The target is an anti-anti-sigma factor from Cellulomonas.

Target sequence: MPPATPSDHRGPAGEVTTRTGTSDGIVVVLTGEVDAGLQPQMDAALDAVVRSGGAGGLVVDAEELTYIDSVGVSFLLRLREHTGGGRLTVLGTPPRVRTLLDLIGVTSRFDLHDRI

Starting nanobody binder, numbered sequentially rather than by an antibody scheme: QVQLQESGGGLVQAGGSLRLSCVASGRGVNLNFMVWFRQAPGKERKFVAAIIADVPVYAESVKGRFTISRDNAKNTVHLQMNSLKPEDTAVYYCHSYDMRYGETYWGKGTQVTVSS

A model of the two together, with the target as the first chain:
């Protein structure tokens, strides 16, 4: 695998946070570039989702997401495991992310909403 | 370019086990996005299991019975299938996506037949 370079497709460093959504569910907010460098933030967000026990639902807000790699996709799939067997709702899905999920064949596990 | 070759299919009685292998070969093999699909006669190809950045993911119908694993030294992904049911009868396909080159790959499939 060739090493990443500063000019590689990435923009500004990203962020993974959580907030309370409607119905007391959890909204996981993805901003900027979500990759392995954000593992601690992804772990913290997953811990919050697990602690909630799934009550009130789980939604991912990707309105400000610009890039995601395999670690980020695995995070989305782990979050999906906490939806009670349903598809994981992703709001503001960037076209690049939809394309990536389509190419790897896992899109059926998500309820993807485009940016408007 | 990467080529994928599945093996390990065959005929087995219900309750039995099979271990499928998918060997990747070619230039710059990368196994970060590896997925198993299956296709029963007259049906659409359906997701079975994936291993993405070392995180295994399973369809609900196989959870607890199938285990996906990766052997990077051999460029191989395995699907251990236990407690097989007639409903598991299908052609099993290995699928991968290489983010570095934006390319998808499919194997030719291996037949699994589970008799009652």

No binding was measured; all structures and outcomes described here are computed predictions.

The first design combines F to S at position 33 in the binder's CDR1 with H to D at position 95 in CDR3. Placed in the starting sequence, the pair shifts predicted binding very unfavorably. Binder F33 lies against target L100 and I104, while binder H95 only grazes target L103, and the variant has no reliably modelled pose. Losing aromatic cover or adding a charge beside these nonpolar residues could each be responsible. The starting sequence remains the parent sequence, the best so far and the basis for the next design.

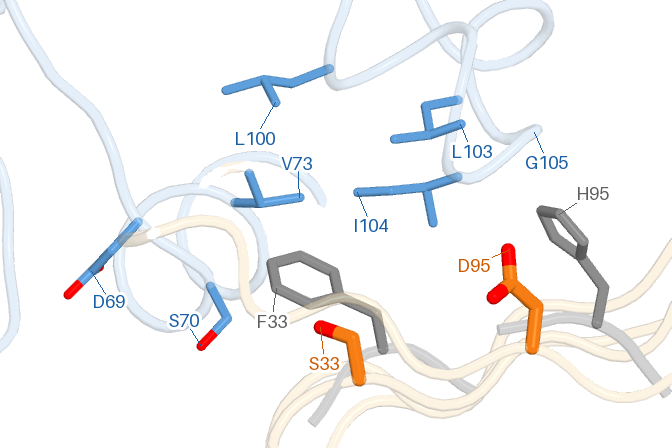
F to S at position 33 and H to D at position 95, with old side chains in gray, new ones in orange and target residues, including L100, L103 and I104, in blue. Each close-up shows one of several predicted models, with close polar atoms joined by dashes; the text follows the consensus of the predictions, so the two can differ.

Scoring I to H at position 52 in CDR2 suggests much poorer binding. Binder I52 nestles against S70, V73, S74, L77 and I104 on the target's helices, and with histidine the binder cannot be placed with confidence. A flat, polar ring probably fits this largely aliphatic site poorly. The substitution is discarded.

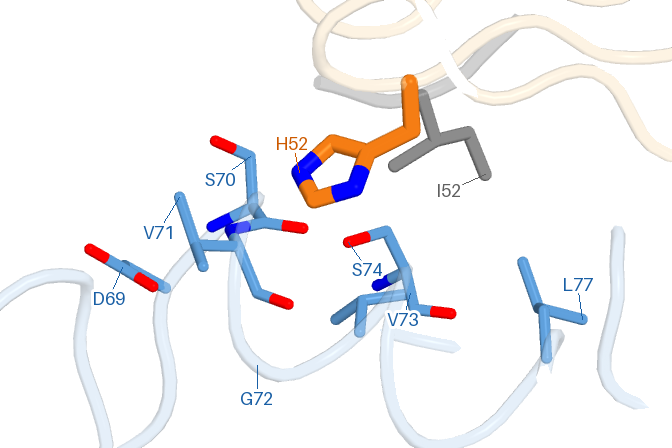
I to H at position 52, overlaid on the parent pose, with target residues including S70, V73, S74 and L77.

Taken on its own, G to R at position 102 in CDR3 appears to favor binding in the model. The glycine has no consistent contact, whereas the arginine lies near target R96, and binder M99 gains contact with target Y67. Like charges ordinarily repel, so the arginine's own contact does not explain the gain, although replacing a flexible glycine may help position the loop. R102 joins the parent sequence.

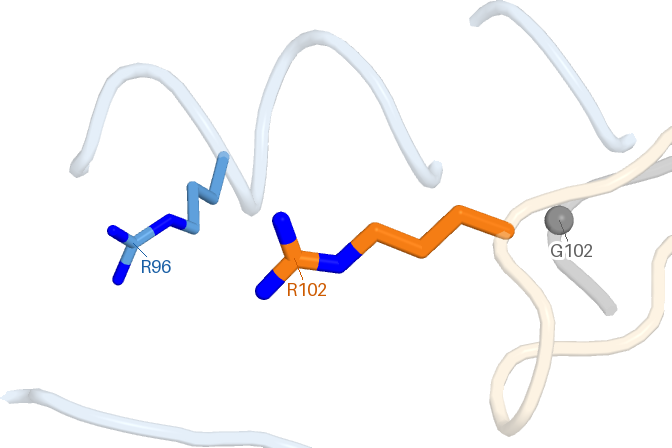
G to R at position 102, with target R96.

Y to M at position 97 in CDR3, when placed in the parent sequence, sharply weakens predicted binding. Binder Y97 covers target L100, L103 and I104, and the methionine variant yields no dependable pose. Hydrophobicity alone seems insufficient here, perhaps because a flexible chain cannot replace a broad, rigid ring. Y97 is retained.

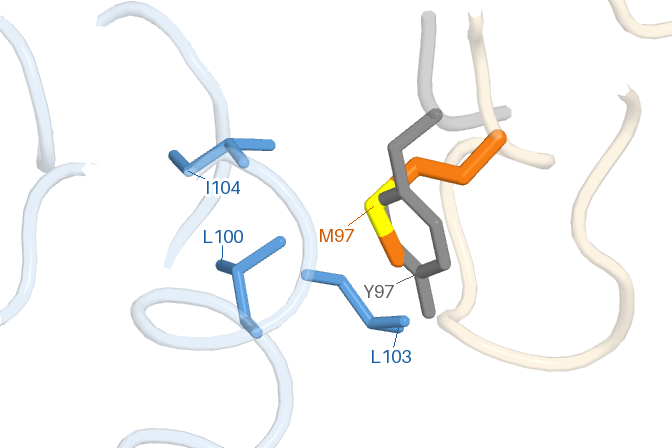
Y to M at position 97, with target L100, L103 and I104.

Scoring V to D at position 55 in CDR2 suggests far poorer binding. The valine touches target S74 and R78. Aspartate keeps the S74 contact and adds a hydrogen bond to it, but loses R78 and forms no salt bridge. The new bond probably does not repay the lost packing and the cost of desolvating a carboxylate. The parent sequence is unchanged.

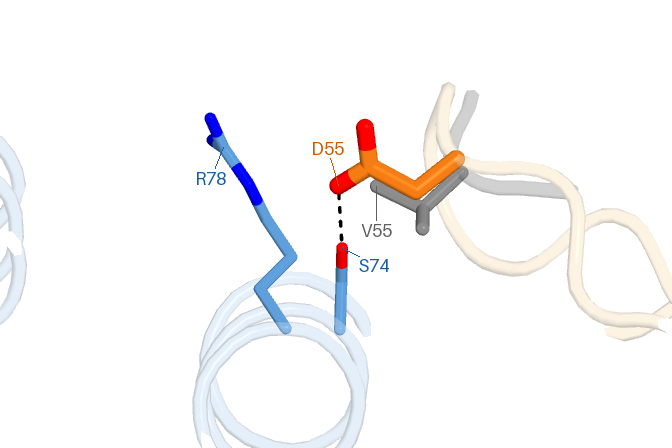
V to D at position 55, with target S74 and R78.

Taken together, V to L at position 57 in CDR2 and M to A at position 99 in CDR3 appear to disfavor modelled binding. Binder V57 meets target L77 and R109, while leucine keeps only L77. Alanine gives up the methionine's contacts with target Y67 and D69. These losses may outweigh a new salt bridge between binder E60 and target R80, though neither substitution can be singled out. The pair is not adopted.

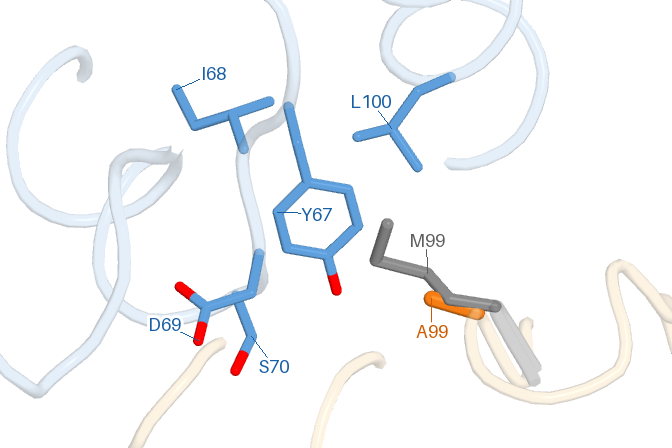
M to A at position 99, with target residues including Y67, D69 and L100.

In the parent sequence, V to W at position 57 shifts predicted binding very unfavorably. Tryptophan keeps target L77 but trades R109 for R78 and E81, while binder V55 loses its contacts with target S74 and R78. The bulky indole plausibly crowds its CDR2 neighbor off the helix. The design is set aside.

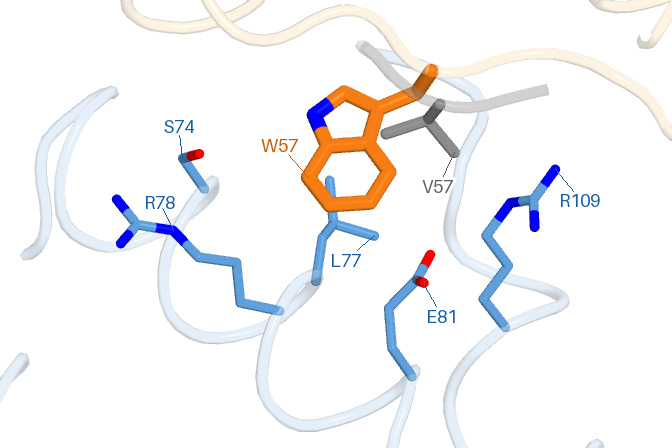
V to W at position 57, with target S74, L77, R78, E81 and R109.

Scoring Y to R at position 97 suggests much poorer binding. The tyrosine's packing against target L100, L103 and I104 gives way to an uncertain pose. Although arginine has a planar end group, its charge is probably costly against these aliphatic side chains. The parent sequence keeps Y97.

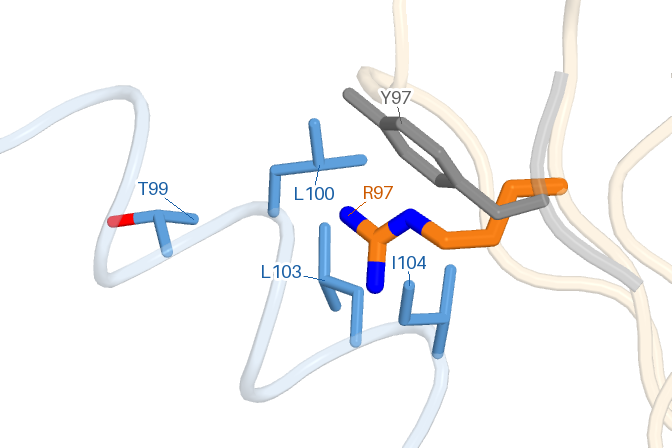
Y to R at position 97, overlaid on the parent pose, with target T99, L100, L103 and I104.

On its own, Y to K at position 97 appears to disfavor computed binding strongly, and no reliable complex emerges. Like methionine and arginine, lysine offers target L100, L103 and I104 a long, flexible chain in place of an aromatic ring. Since neutral methionine also fares badly, the missing ring is a likelier common cause than charge. Y97 again stays.

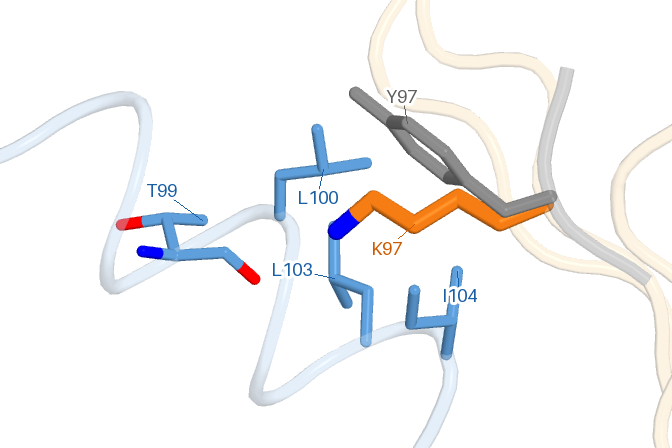
Y to K at position 97, overlaid on the parent pose, with target T99, L100, L103 and I104.

V to W at position 57 and T to Y at position 104, when placed together in the parent sequence, greatly weaken predicted binding. Binder V57 rests on target L77 and R109, and binder T104, in CDR3, on target L103. With both enlarged, the model finds no trustworthy pose. Tryptophan is already damaging alone, so the tyrosine's own effect is unclear. Neither is kept.

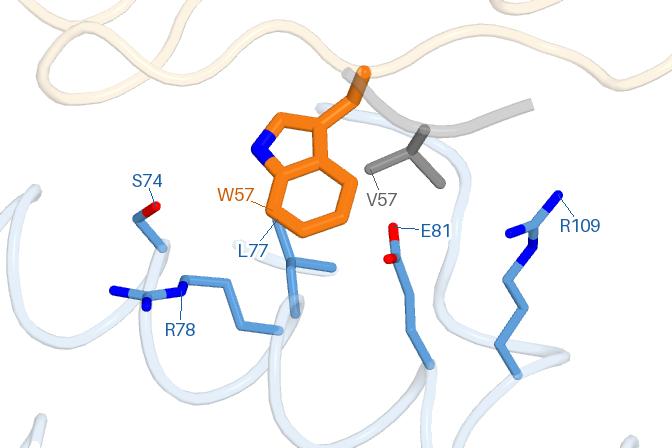
V to W at position 57, with target S74, L77, R78, E81 and R109.

Scoring V to Y at position 55 suggests much better binding. Tyrosine preserves the valine's contacts with target S74 and R78 and extends to L77, while binder framework residue F47 gains contact with target G105. Unlike aspartate, the ring can cover both a leucine and the aliphatic stem of an arginine, which may be why it suits this partly polar helix face. Y55 enters the parent sequence.

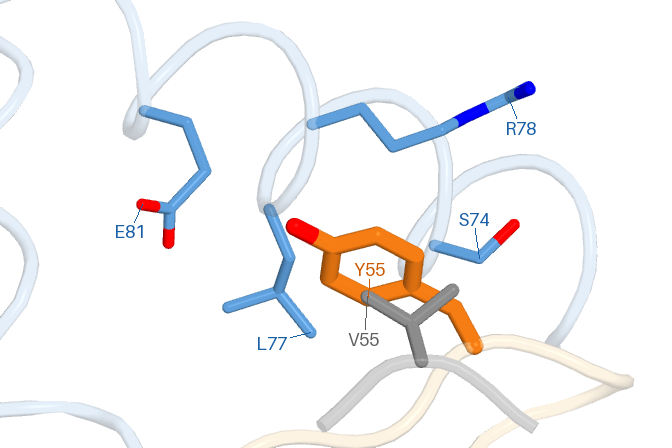
V to Y at position 55, with target S74, L77, R78 and E81.

Taken alone, Y to R at position 101 in CDR3 appears to be binding-neutral in the model. Neither side chain engages the target consistently, which fits a tolerant position. Binder Y55 picks up contact with target E81 without evident benefit, and the substitution is not carried forward.

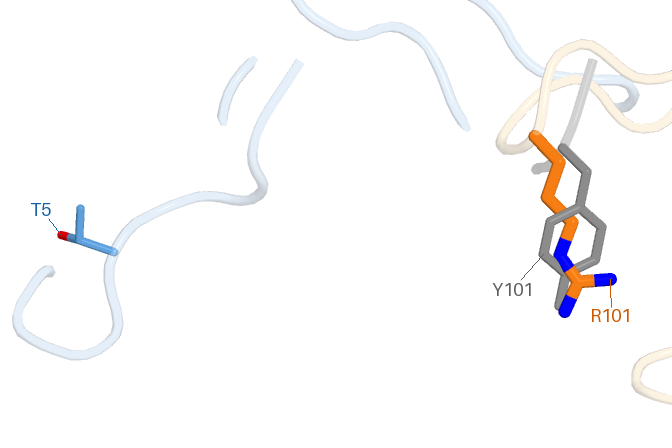
Y to R at position 101, with target T5.

F to T at position 33, when placed in the parent sequence, leaves predicted binding about where it was. The phenylalanine here spans target S70, V73, L100 and I104, whereas threonine hydrogen-bonds to S70 and the binder shifts. Binder F37, F47 and I52 gain contacts with target L103, I104 and L77, respectively, while binder N32, V35 and F47 lose theirs with target S70, I104 and G105. The hydrogen bond and repacking may offset the missing ring, so ring loss alone need not explain the first design's result. F33 is retained.

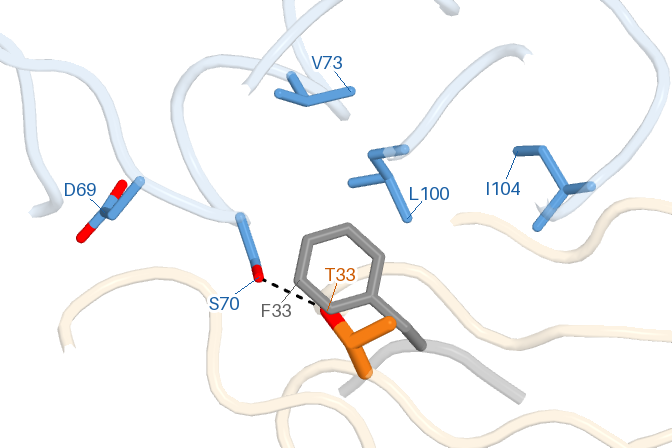
F to T at position 33, with target D69, S70, V73, L100 and I104.

Scoring V to L at position 57 with M to A at position 99, now in the parent sequence carrying Y55, suggests better binding. Leucine keeps the valine's contacts with target L77 and R109 and adds V106. Alanine loses target D69 and only brushes Y67. Elsewhere, binder F33, F37 and Y55 gain contacts with target D69, G105 and E81, respectively. The same pair is unfavorable alongside binder V55, so Y55 may seat CDR2 in a way that accommodates the longer leucine. Both substitutions are carried forward, with their separate contributions unresolved.

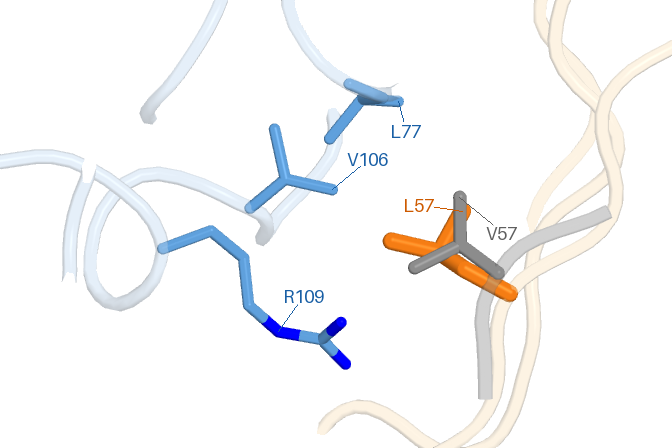
V to L at position 57, with target L77, V106 and R109.

By itself, T to Q at position 104 appears neutral for predicted binding. In this parent sequence binder T104 has no persistent contact, and glutamine only skims target L103, probably too lightly to matter. The threonine stays.

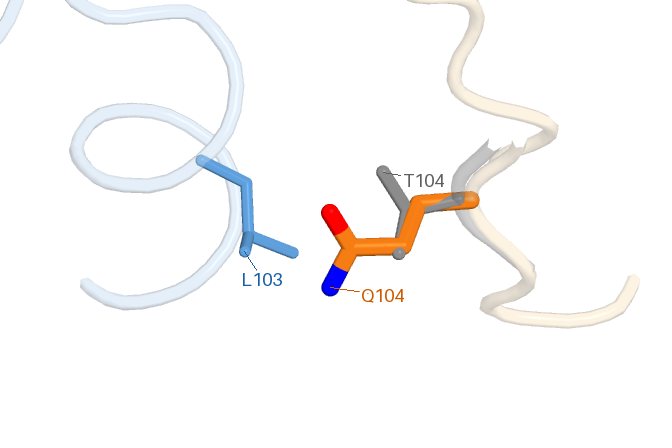
T to Q at position 104, with target L103.

Introduced into the parent sequence, P to T at position 56 in CDR2 leaves computed binding essentially unchanged. Neither residue makes lasting contact with the target, and the proline's rigidity seems dispensable. Binder R102 stops packing against target R96 at no evident cost. The substitution is not adopted.

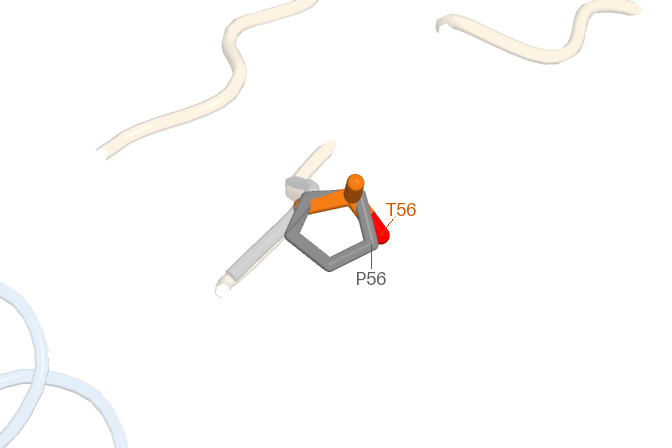
P to T at position 56, with no target residue close enough to be drawn.

The best design overall carries V to Y at position 55, V to L at position 57, M to A at position 99 and G to R at position 102. It is predicted to bind far better than the starting nanobody, and its interface is modelled with confidence.

Final sequence: QVQLQESGGGLVQAGGSLRLSCVASGRGVNLNFMVWFRQAPGKERKFVAAIIADYPLYAESVKGRFTISRDNAKNTVHLQMNSLKPEDTAVYYCHSYDARYRETYWGKGTQVTVSS

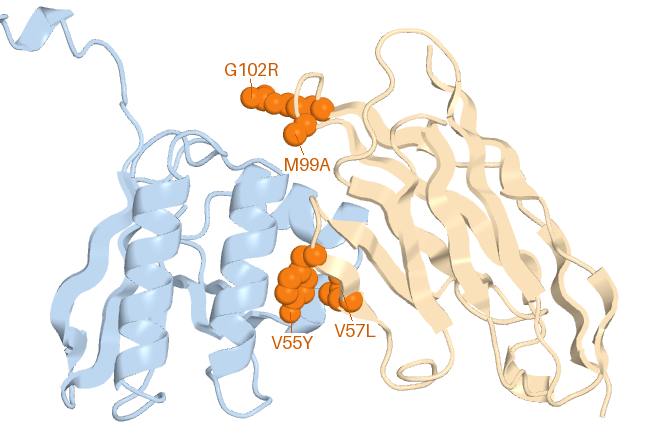
The final complex, with the target in pale blue, the binder in pale orange and side chains that differ from the start as orange spheres.

The predictions favor a binder that covers the target's hydrophobic helical surface and makes hydrogen bonds around it. Target L100, L103 and I104 are best served by an aromatic residue at binder position 97, where tyrosine far outperforms methionine, arginine and lysine. Binder F33 shares this patch, although threonine is tolerated with a shifted pose. Binder H95 hydrogen-bonds to the backbone of target L103, and the binder's framework residues F37 and F47 lie against target G105.

Along the target helix from S70 to E81, the predictions favor isoleucine over histidine at binder position 52, and tyrosine at position 55, which in the final model covers target S74, L77 and R78 and hydrogen-bonds to E81. Binder position 57 suits a medium-sized aliphatic residue, with leucine favored in the company of Y55 and A99, while the backbone of binder Y58 hydrogen-bonds to target R109. Arginine is preferred to glycine at binder position 102 for reasons the contacts leave unclear, and the single substitutions at binder positions 56, 101 and 104 make little difference. The binder changes to avoid, by these predictions, are flexible nonaromatic side chains at 97, histidine at 52, aspartate at 55, tryptophan at 57, and serine at 33 combined with aspartate at 95.